The surface to be covered runs across several short strands of the target and out onto neighbouring loops and helices, mixing aromatic and aliphatic side chains with many acidic ones. It belongs to a DUF7716 domain-containing protein from Clostridium, of which the sequence here may be a single domain. The binder is a nanobody of 120 residues.

Target: MLTKNKEYKFYQIINELRNIYLQDGSKKLYQDNNWCVYSQLDNVELKSNCYIDEYPEIDDTSFEEKSPSFIEERELQLIFRDELLQDVIVSTLSRKENASNEELLESIHYYDDNDTFLEL

Starting nanobody: QVQLQESGGGLVQAGGSLRLSCAASGSRIRHHSAGWYRQAPGKQRELVAAISFIGKTKYANSVKGRFTISRDNAANTVYLQMNSLKPEDTAVYYCNVKPVGGLPGRNDYWGQGTQVTVSS

Modelled complex:
């Protein structure tokens, strides 16, 4: 289970999502929502340090996005929304159930770069 | 590092329409907020329209109902549809994108601007 205020390697986040999908299916995966991946790096790799937290709030007056306080204090950037990662997990594993973390990472980057799914 | 290129400006008669495009390169802007600003000679740069990373929009009162900001993540591009143009809309229009999170203004990216001239 992904939790706030904890440092993850990105592959640990991938593993959690994979395990939810393989054990409980896509419906359960999408039900665990309202989270983003944050990091200092905008191009994360499997061993990149990441955090999970809620979506930024939008200030009605300034229209600025205000990240959760834990994220702001560490000057972290939003890297991925939950649905991007969930969509890639579902698409990739439905076609190749035993895809590796390297293959899932490649698929995530491909989707982020091309707005379409990589076929393995 | 994101590079922004505006296009679609030009000379148009009052009541006409233009569509500005802001094509991004170097990085995907899917997880960035974006905005269009304008600056007329002798005036300060002002926000015209903004779109958050999740698609929420905000408009200056002077353009509400006439201008529409949008984004196309597949094309890595932000648009400003400008209808019912008035001579008062004459300005250089600048595209801006910024990451969600980090220090305010730390990684703001600006285009070079495109001239919009509305003749009476």
């Amino acid at each position: 289970m992904l939790t706030k205020n904890k440092e993850y390697k990105f592959y640990q986040i991938i593993n959690e999502l994979r395990n939810i999908y393989l054990q409980d299916g896509s419906k359960k995966l999408y039900q665990d929502n309202n989270w983003c991946v944050y990091s200092q790096l905008d191009n994360v790799e499997l061993k990149s340090n990441c955090y999970i937290d809620e979506y930024p709030e939008i200030d009605d007056t300034s229209f600025e996005e205000k990240s959760p306080s834990f994220i702001e204090e560490r000057e972290l950037q939003l890297i991925f929304r939950d649905e991007l990662l969930q969509d890639v997990i579902v698409s990739t594993l439905s076609r190749k159930e035993n895809a590796s973390n390297e293959e899932l990472l490649e698929s995530i980057h491909y989707y982020d770069d091309n707005d379409t799914f990589l076929e393995l | 590092q994101v590079q922004l290129q505006e296009s679609g400006g030009g000379l148009v008669q009052a009541g006409g329409s233009l569509r500005l495009s802001c094509a991004a390169s170097g990085s995907r802007i899917r997880h960035h907020s974006a905005g269009w600003y304008r600056q007329a000679p002798g005036k300060q740069r002002e926000l015209v329209a903004a779109i958050s990373f999740i698609g929420k929009t905000k408009y200056a009162n002077s353009v509400k109902g006439r201008f529409t900001i949008s984004r196309d993540n597949a094309a890595n591009t932000v648009y400003l549809q400008m209808n019912s143009l008035k001579p008062e809309d004459t300005a250089v229009y600048y595209c801006n994108v910024k990451p969600v999170g980090g220090l305010p203004g730390r990684n703001d990216y600006w285009g070079q601007g495109t001239q919009v001239t509305v003749s009476s």

Residues are numbered sequentially along each chain, not by an antibody scheme. All structures and binding effects here are model predictions, and experiments might show something different.

At the start, the binder's CDR1 lies against target L78 and I79, with its R30 forming salt bridges to target D112 and D115. CDR2 covers target Y55, P56, I58, F63 and R81, while CDR3 runs along target residues E75 to L78. Each round makes one mutation in the working design, the best so far, and is judged against it.

## Round 1: T57L

With T57L in CDR2, predicted affinity falls. The binder's threonine only grazes target F63, and the leucine variant cannot be placed reliably on the target. So faint an original contact does not explain the drop. T57 stays.

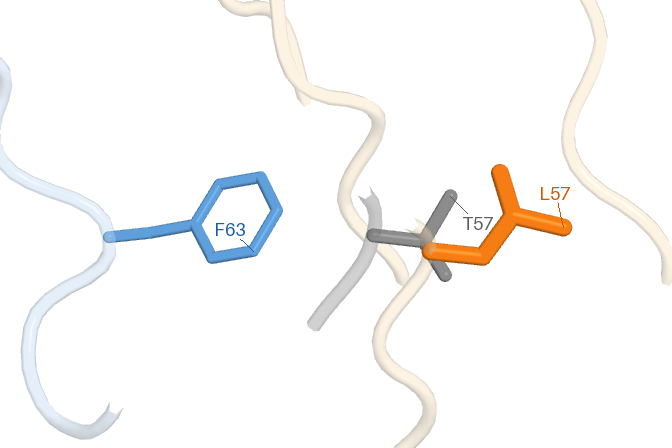
T57L beside target F63, with the old side chain in gray, the new one in orange and the target in blue. The close-ups each come from a single predicted structure, whose polar contacts are dashed; the description keeps to bonds found in a majority of the models.

## Round 2: I54R

I54R is predicted to be very harmful. The binder's isoleucine rests against target Y55, I58 and R81, whereas arginine leaves the binding mode uncertain. This spot probably suits a compact hydrophobic group, and a long cation would also bring like charge close to target R81.

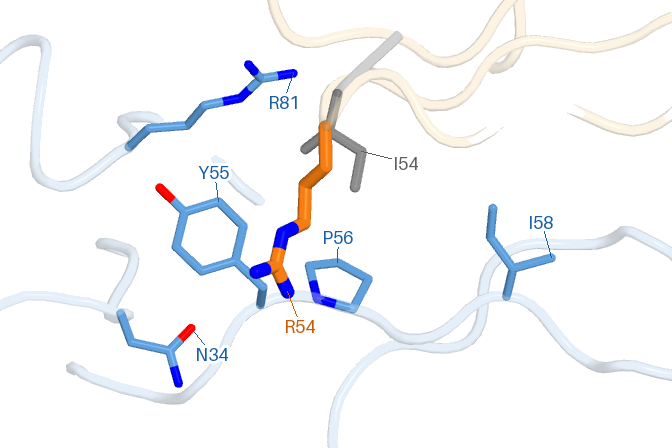
I54R with target N34, Y55, P56, I58 and R81.

## Round 3: K58R

Computed binding is about the same after K58R. Both side chains hydrogen-bond to the backbone of target T61 and lie against target F63, as suits residues with a long stem and a donor at the tip. Nearby, binder K56 trades its contact with target I58 for a salt bridge to target D60. With no net gain, the working design keeps K58.

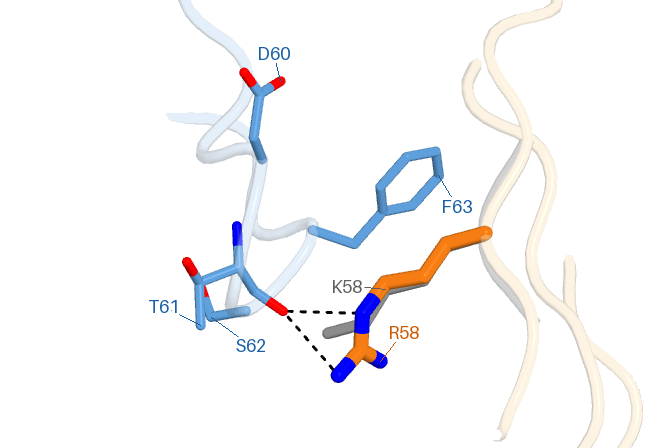
K58R with target D60, T61, S62 and F63.

## Round 4: G101Y

The predicted effect of G101Y in CDR3 is negative. The glycine sits at the edge of contact with target S67, L76 and Q77, and no dependable complex emerges with tyrosine. The ring may lack room, or the loop may need a backbone shape that glycine adopts easily.

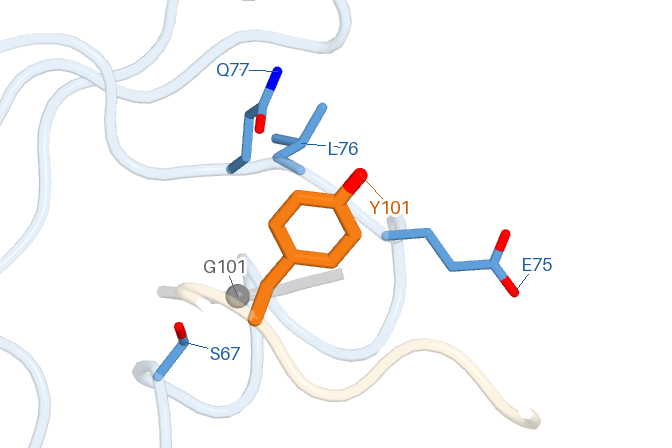
G101Y with target S67, E75, L76 and Q77.

## Round 5: G102I

G102I sends computed binding down. Binder G102 makes a main-chain hydrogen bond with the backbone of target L76, and the isoleucine variant has no well-defined placement. A beta-branched side chain restricts the backbone and could make that pairing harder to reach.

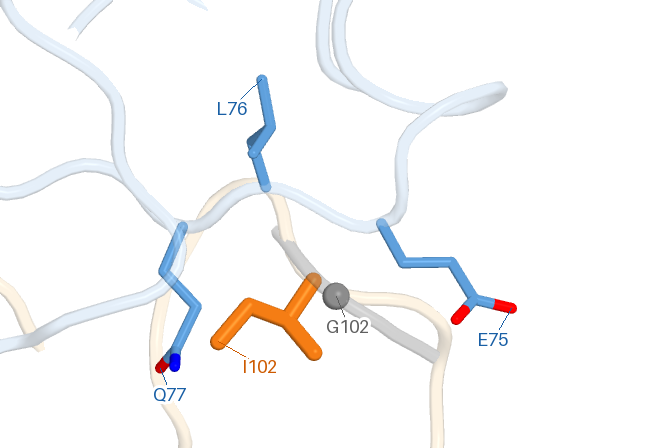
G102I, laid onto the earlier design's pose, with target E75, L76 and Q77.

## Round 6: K56F

Predicted affinity falls with K56F. The binder's lysine lies across target I58 and F63, which might seem good partners for a ring, yet the model cannot settle on a complex with phenylalanine. A flexible stem may fit better here, and its positive tip may matter on an acidic surface.

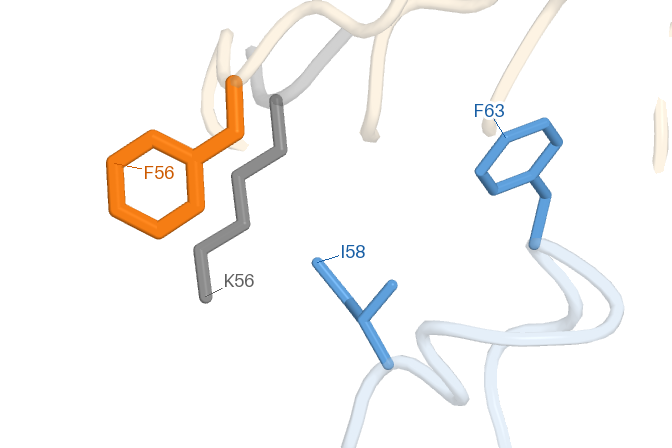
K56F with target I58 and F63.

## Round 7: H31N

H31N in CDR1 is predicted to be helpful. The histidine touches target L78 and I79 and hydrogen-bonds to the I79 backbone. Asparagine keeps that bond and the L78 contact, but no longer presses against I79. The smaller amide perhaps satisfies the backbone with less crowding. N31 enters the working design.

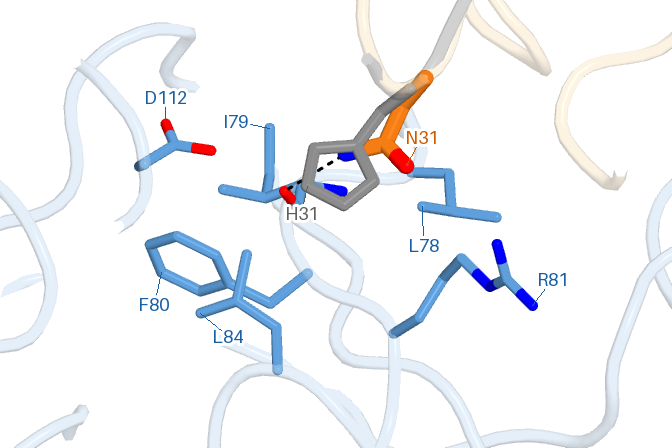
H31N with target L78, I79, F80, R81, L84 and D112.

## Round 8: V100A

With V100A, predicted affinity rises sharply. The binder's valine lies against target P56 and L78 and pairs with the L78 backbone, while alanine only brushes target E65, S67 and L78.

The contacts around it change too. Binder P99, G102 and L103 let go of target Q77, L76 and E75, respectively. In exchange, the backbone of binder G101 hydrogen-bonds to target E65 and to the backbone of target S67, and binder S33 also bonds to E65. The smaller side chain seems to let CDR3 settle into a more favorable position, so a residue with good contacts of its own can still hold a loop back. A100 is carried forward.

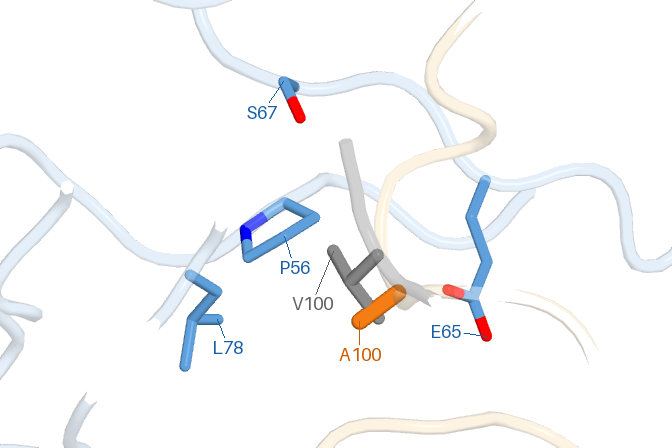
V100A with target P56, E65, S67 and L78.

## Round 9: I54T

Computed binding goes down with I54T. Of the isoleucine's partners, target Y55, I58 and R81, threonine reaches only Y55. It is branched in the same way but shorter and more polar. Taken with the arginine result, this suggests a need for a hydrophobic side chain large enough to span the patch.

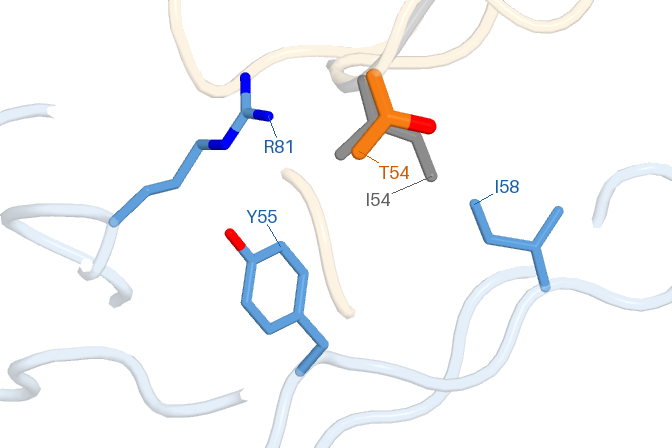
I54T with target Y55, I58 and R81.

## Round 10: R106N

R106N in CDR3 is predicted to be harmless, though no improvement. The arginine leans on target Q77, while asparagine finds no lasting partner. Elsewhere, the backbone of binder framework residue A74 gains a hydrogen bond to target D115. The Q77 contact appears dispensable, but R106 remains in the working design.

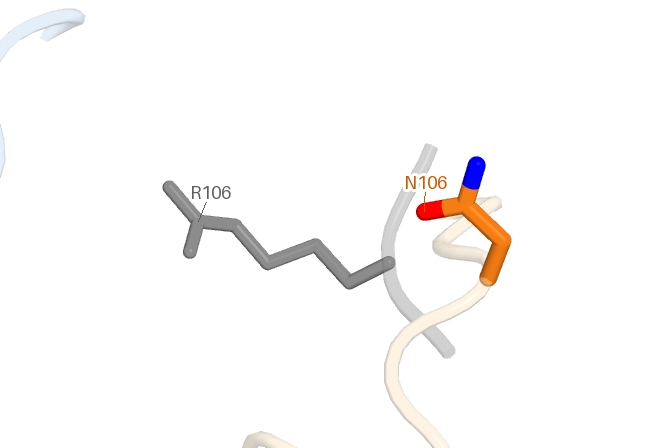
R106N, with the old binder laid onto the new pose and no target residue near enough to be drawn.

## Round 11: G101F

The predicted effect of G101F is strongly negative. The binder's glycine now bonds through its backbone to target E65 and S67, and with phenylalanine the complex becomes uncertain. Such bonds require the main chain to come close, which a bulky side chain plausibly prevents.

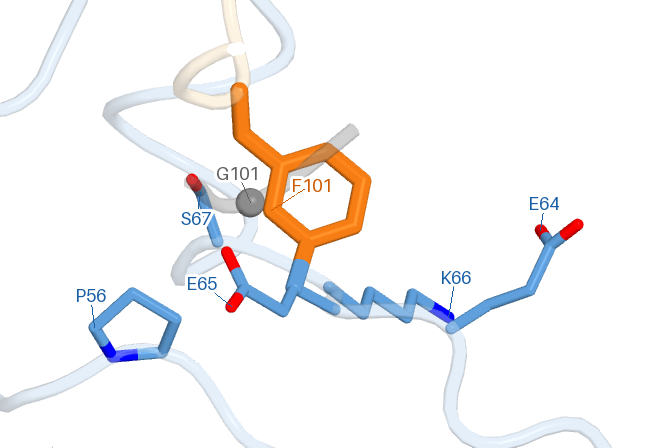
G101F with target P56, E64, E65, K66 and S67.

## Round 12: R28Y

Predicted affinity falls steeply on making R28Y in CDR1. Tyrosine, like arginine, touches target D113 and hydrogen-bonds to its backbone, although the bond from binder S33 to target E65 disappears. The local contacts do not account for so large a drop. One possibility is that the positive charge matters beside target D112, D113 and D115.

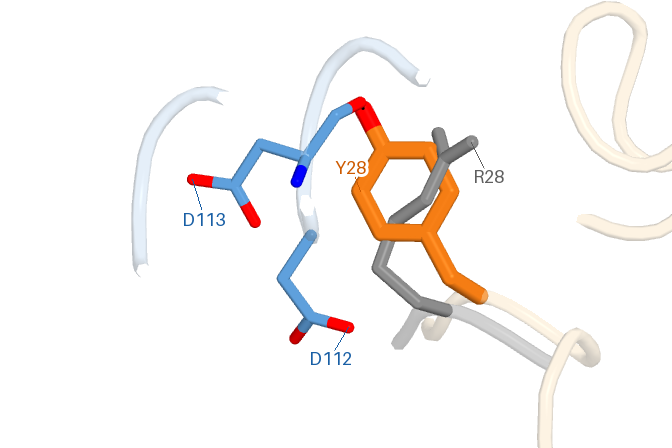
R28Y with target D112 and D113.

## Round 13: A100G

A100G makes computed binding go down sharply. The binder's alanine has only light contact with target E65, S67 and L78, yet without its methyl group no reliable placement is found. Glycine here gives three glycines in a row, which may leave CDR3 too mobile. Alanine seems small enough to allow the shift that valine does not, while still restraining the backbone.

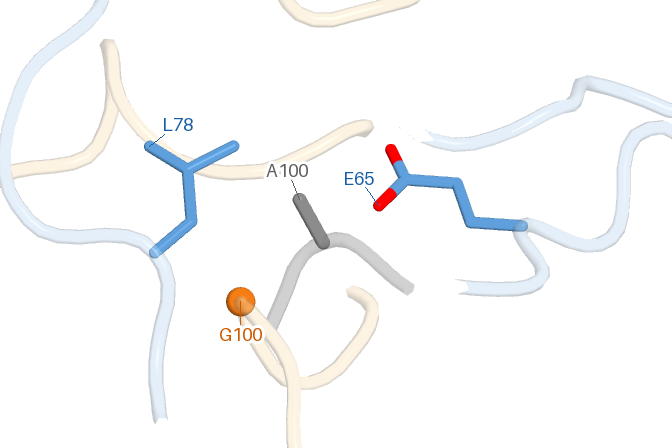
A100G with target E65 and L78.

## Round 14: S52F

S52F in CDR2 is predicted to be harmful. Serine touches target F63, and phenylalanine extends this to target I58 and E65. Binder L47, F53 and K56 also pick up contacts with target F63, C36 and I58, respectively. However, binder K56 leaves target F63, and binder K58 loses its bond to the target T61 backbone. The ring probably displaces the lysines from their grip on the target, at a cost the added contacts do not repay.

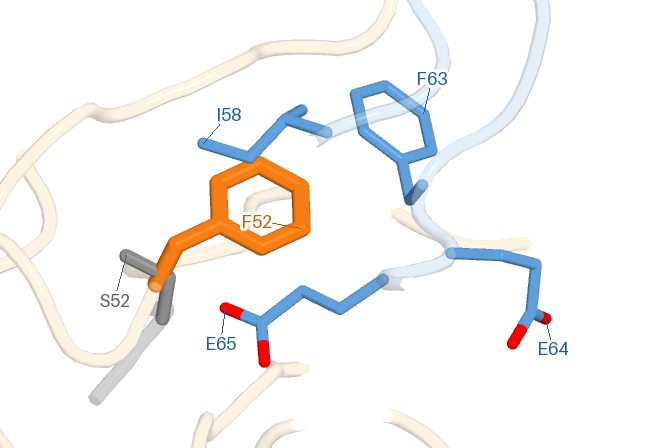
S52F with target I58, F63, E64 and E65.

## Round 15: G101E

With G101E, predicted affinity falls a long way. Glycine's backbone bonds to target E65 and S67 give way to a complex that cannot be modelled with confidence. Charge repulsion from E65 may contribute, but uncharged rings also fare badly here, so lack of room or backbone strain is the more general inference.

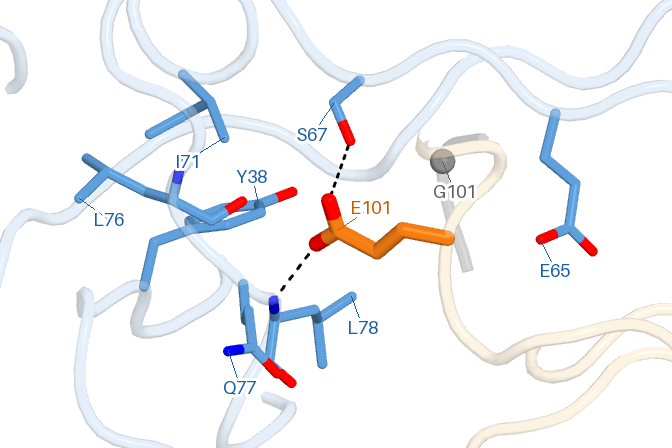
G101E with target Y38, E65, S67, I71, L76, Q77 and L78.

## Round 16: R106D

R106D has a negative predicted effect. Aspartate gives up the arginine's contact with target Q77 and makes no stable replacement. Binder S33 loses its bond to target E65, binder S52 and K56 leave target F63, and S52 meets target I58 instead. Since asparagine drops the Q77 contact at no predicted cost, the likelier cause is negative charge facing an acidic target, with its D42 nearby.

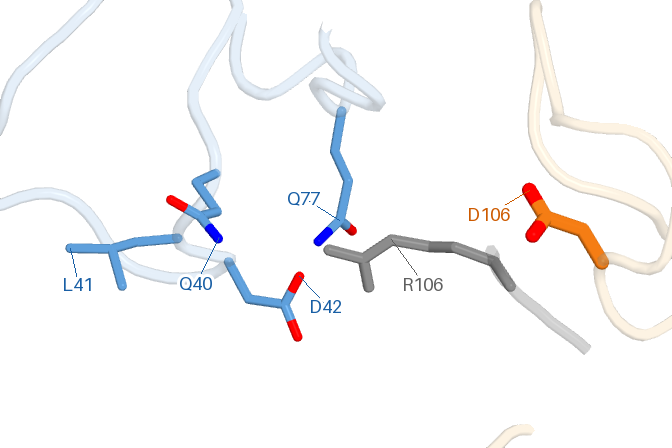
R106D with target Q40, L41, D42 and Q77.

## Round 17: R106L

Predicted affinity holds roughly level with R106L. Leucine also loses target Q77 without finding a steady partner, while the backbone of binder G101 gains a hydrogen bond to target S67. The position seems to accept positive, polar or hydrophobic residues, with only the acid penalized among those tried. R106 is retained.

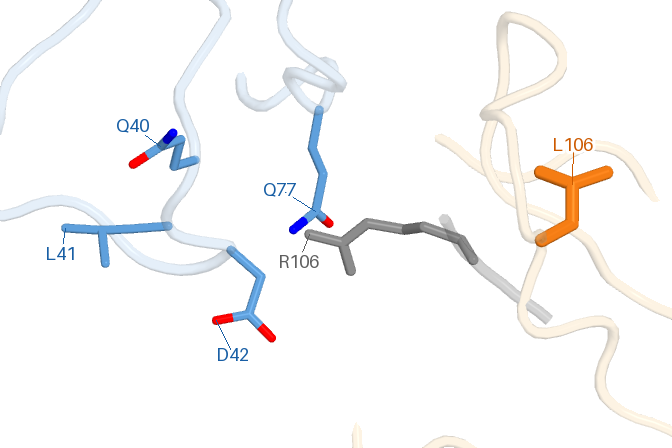
R106L with target Q40, L41, D42 and Q77.

## Round 18: T57L

T57L, now made alongside N31 and A100, sends computed binding up. Leucine skims target F63 just as threonine does, and binder A74 and R106 lose contact with target D115 and Q77, respectively, so the contacts do not explain the gain. The same mutation is predicted to be harmful in round 1, which suggests that its effect depends on the rest of the binder. L57 joins the working design.

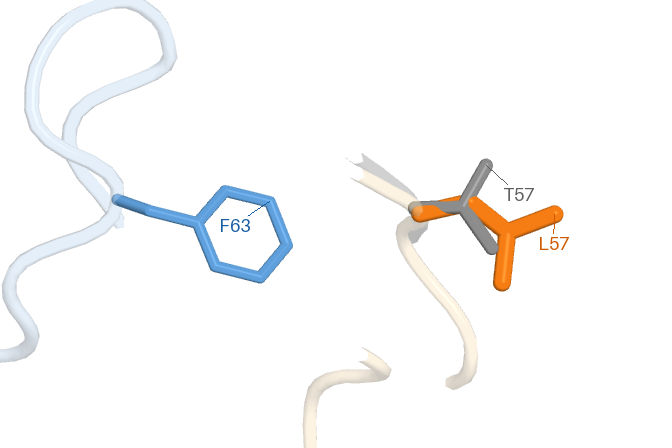
T57L beside target F63.

## Round 19: G101D

G101D is predicted to be severely harmful. Glycine supplies backbone bonds to target E65 and S67, whereas the aspartate variant has no trustworthy placement. Even this shorter side chain may obstruct the loop's approach or strain its backbone, and it adds a negative charge near E65. G101 stays.

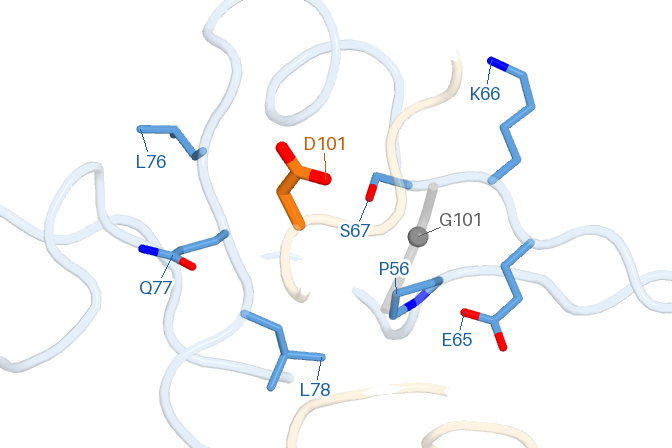
G101D, laid onto the earlier design's pose, with target P56, E65, K66, S67, L76, Q77 and L78.

## What the target wants

The best design overall is the one from round 18, carrying H31N, V100A and T57L. Its predicted binding is far better than that of the starting nanobody, and its interface is modelled with confidence.

Final nanobody: QVQLQESGGGLVQAGGSLRLSCAASGSRIRNHSAGWYRQAPGKQRELVAAISFIGKLKYANSVKGRFTISRDNAANTVYLQMNSLKPEDTAVYYCNVKPAGGLPGRNDYWGQGTQVTVSS

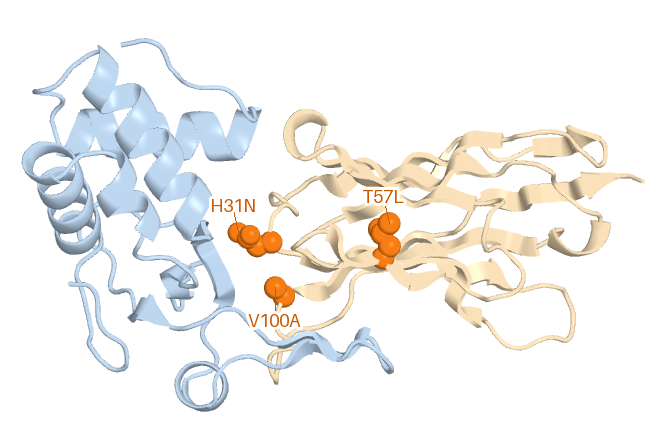
The whole final complex, with the target in pale blue, the binder in pale orange and the side chains that differ from the start as orange spheres.

In CDR1, the predictions favor positive charge toward the target's acidic patch. Binder R28 meets target D113, and R30, never varied, forms salt bridges with target D112 and D115. At binder position 31 they favor a small amide that bonds to the target I79 backbone.

In CDR2, they favor hydrophobic cover of target Y55, I58 and R81, supplied by binder I54 and the unvaried F53. Around target F63, they favor a small residue at binder 52, lysine at 56, whose tip pairs with target D60, and lysine or arginine at 58 to reach the target T61 backbone. Leucine at binder 57 is favored only in the later background.

In CDR3, they favor alanine at 100 and glycine at 101, with the loop's backbone bonding to target E65 and S67 and binder S33 adding a bond to E65. Glycine is also preferred to isoleucine at 102, as tested in the starting design.

The changes to avoid, by these predictions, are aromatic rings at binder 28, 52 and 56, polar or charged replacements for I54, either valine or glycine at 100, large or acidic side chains at 101, and an acid at the otherwise tolerant 106.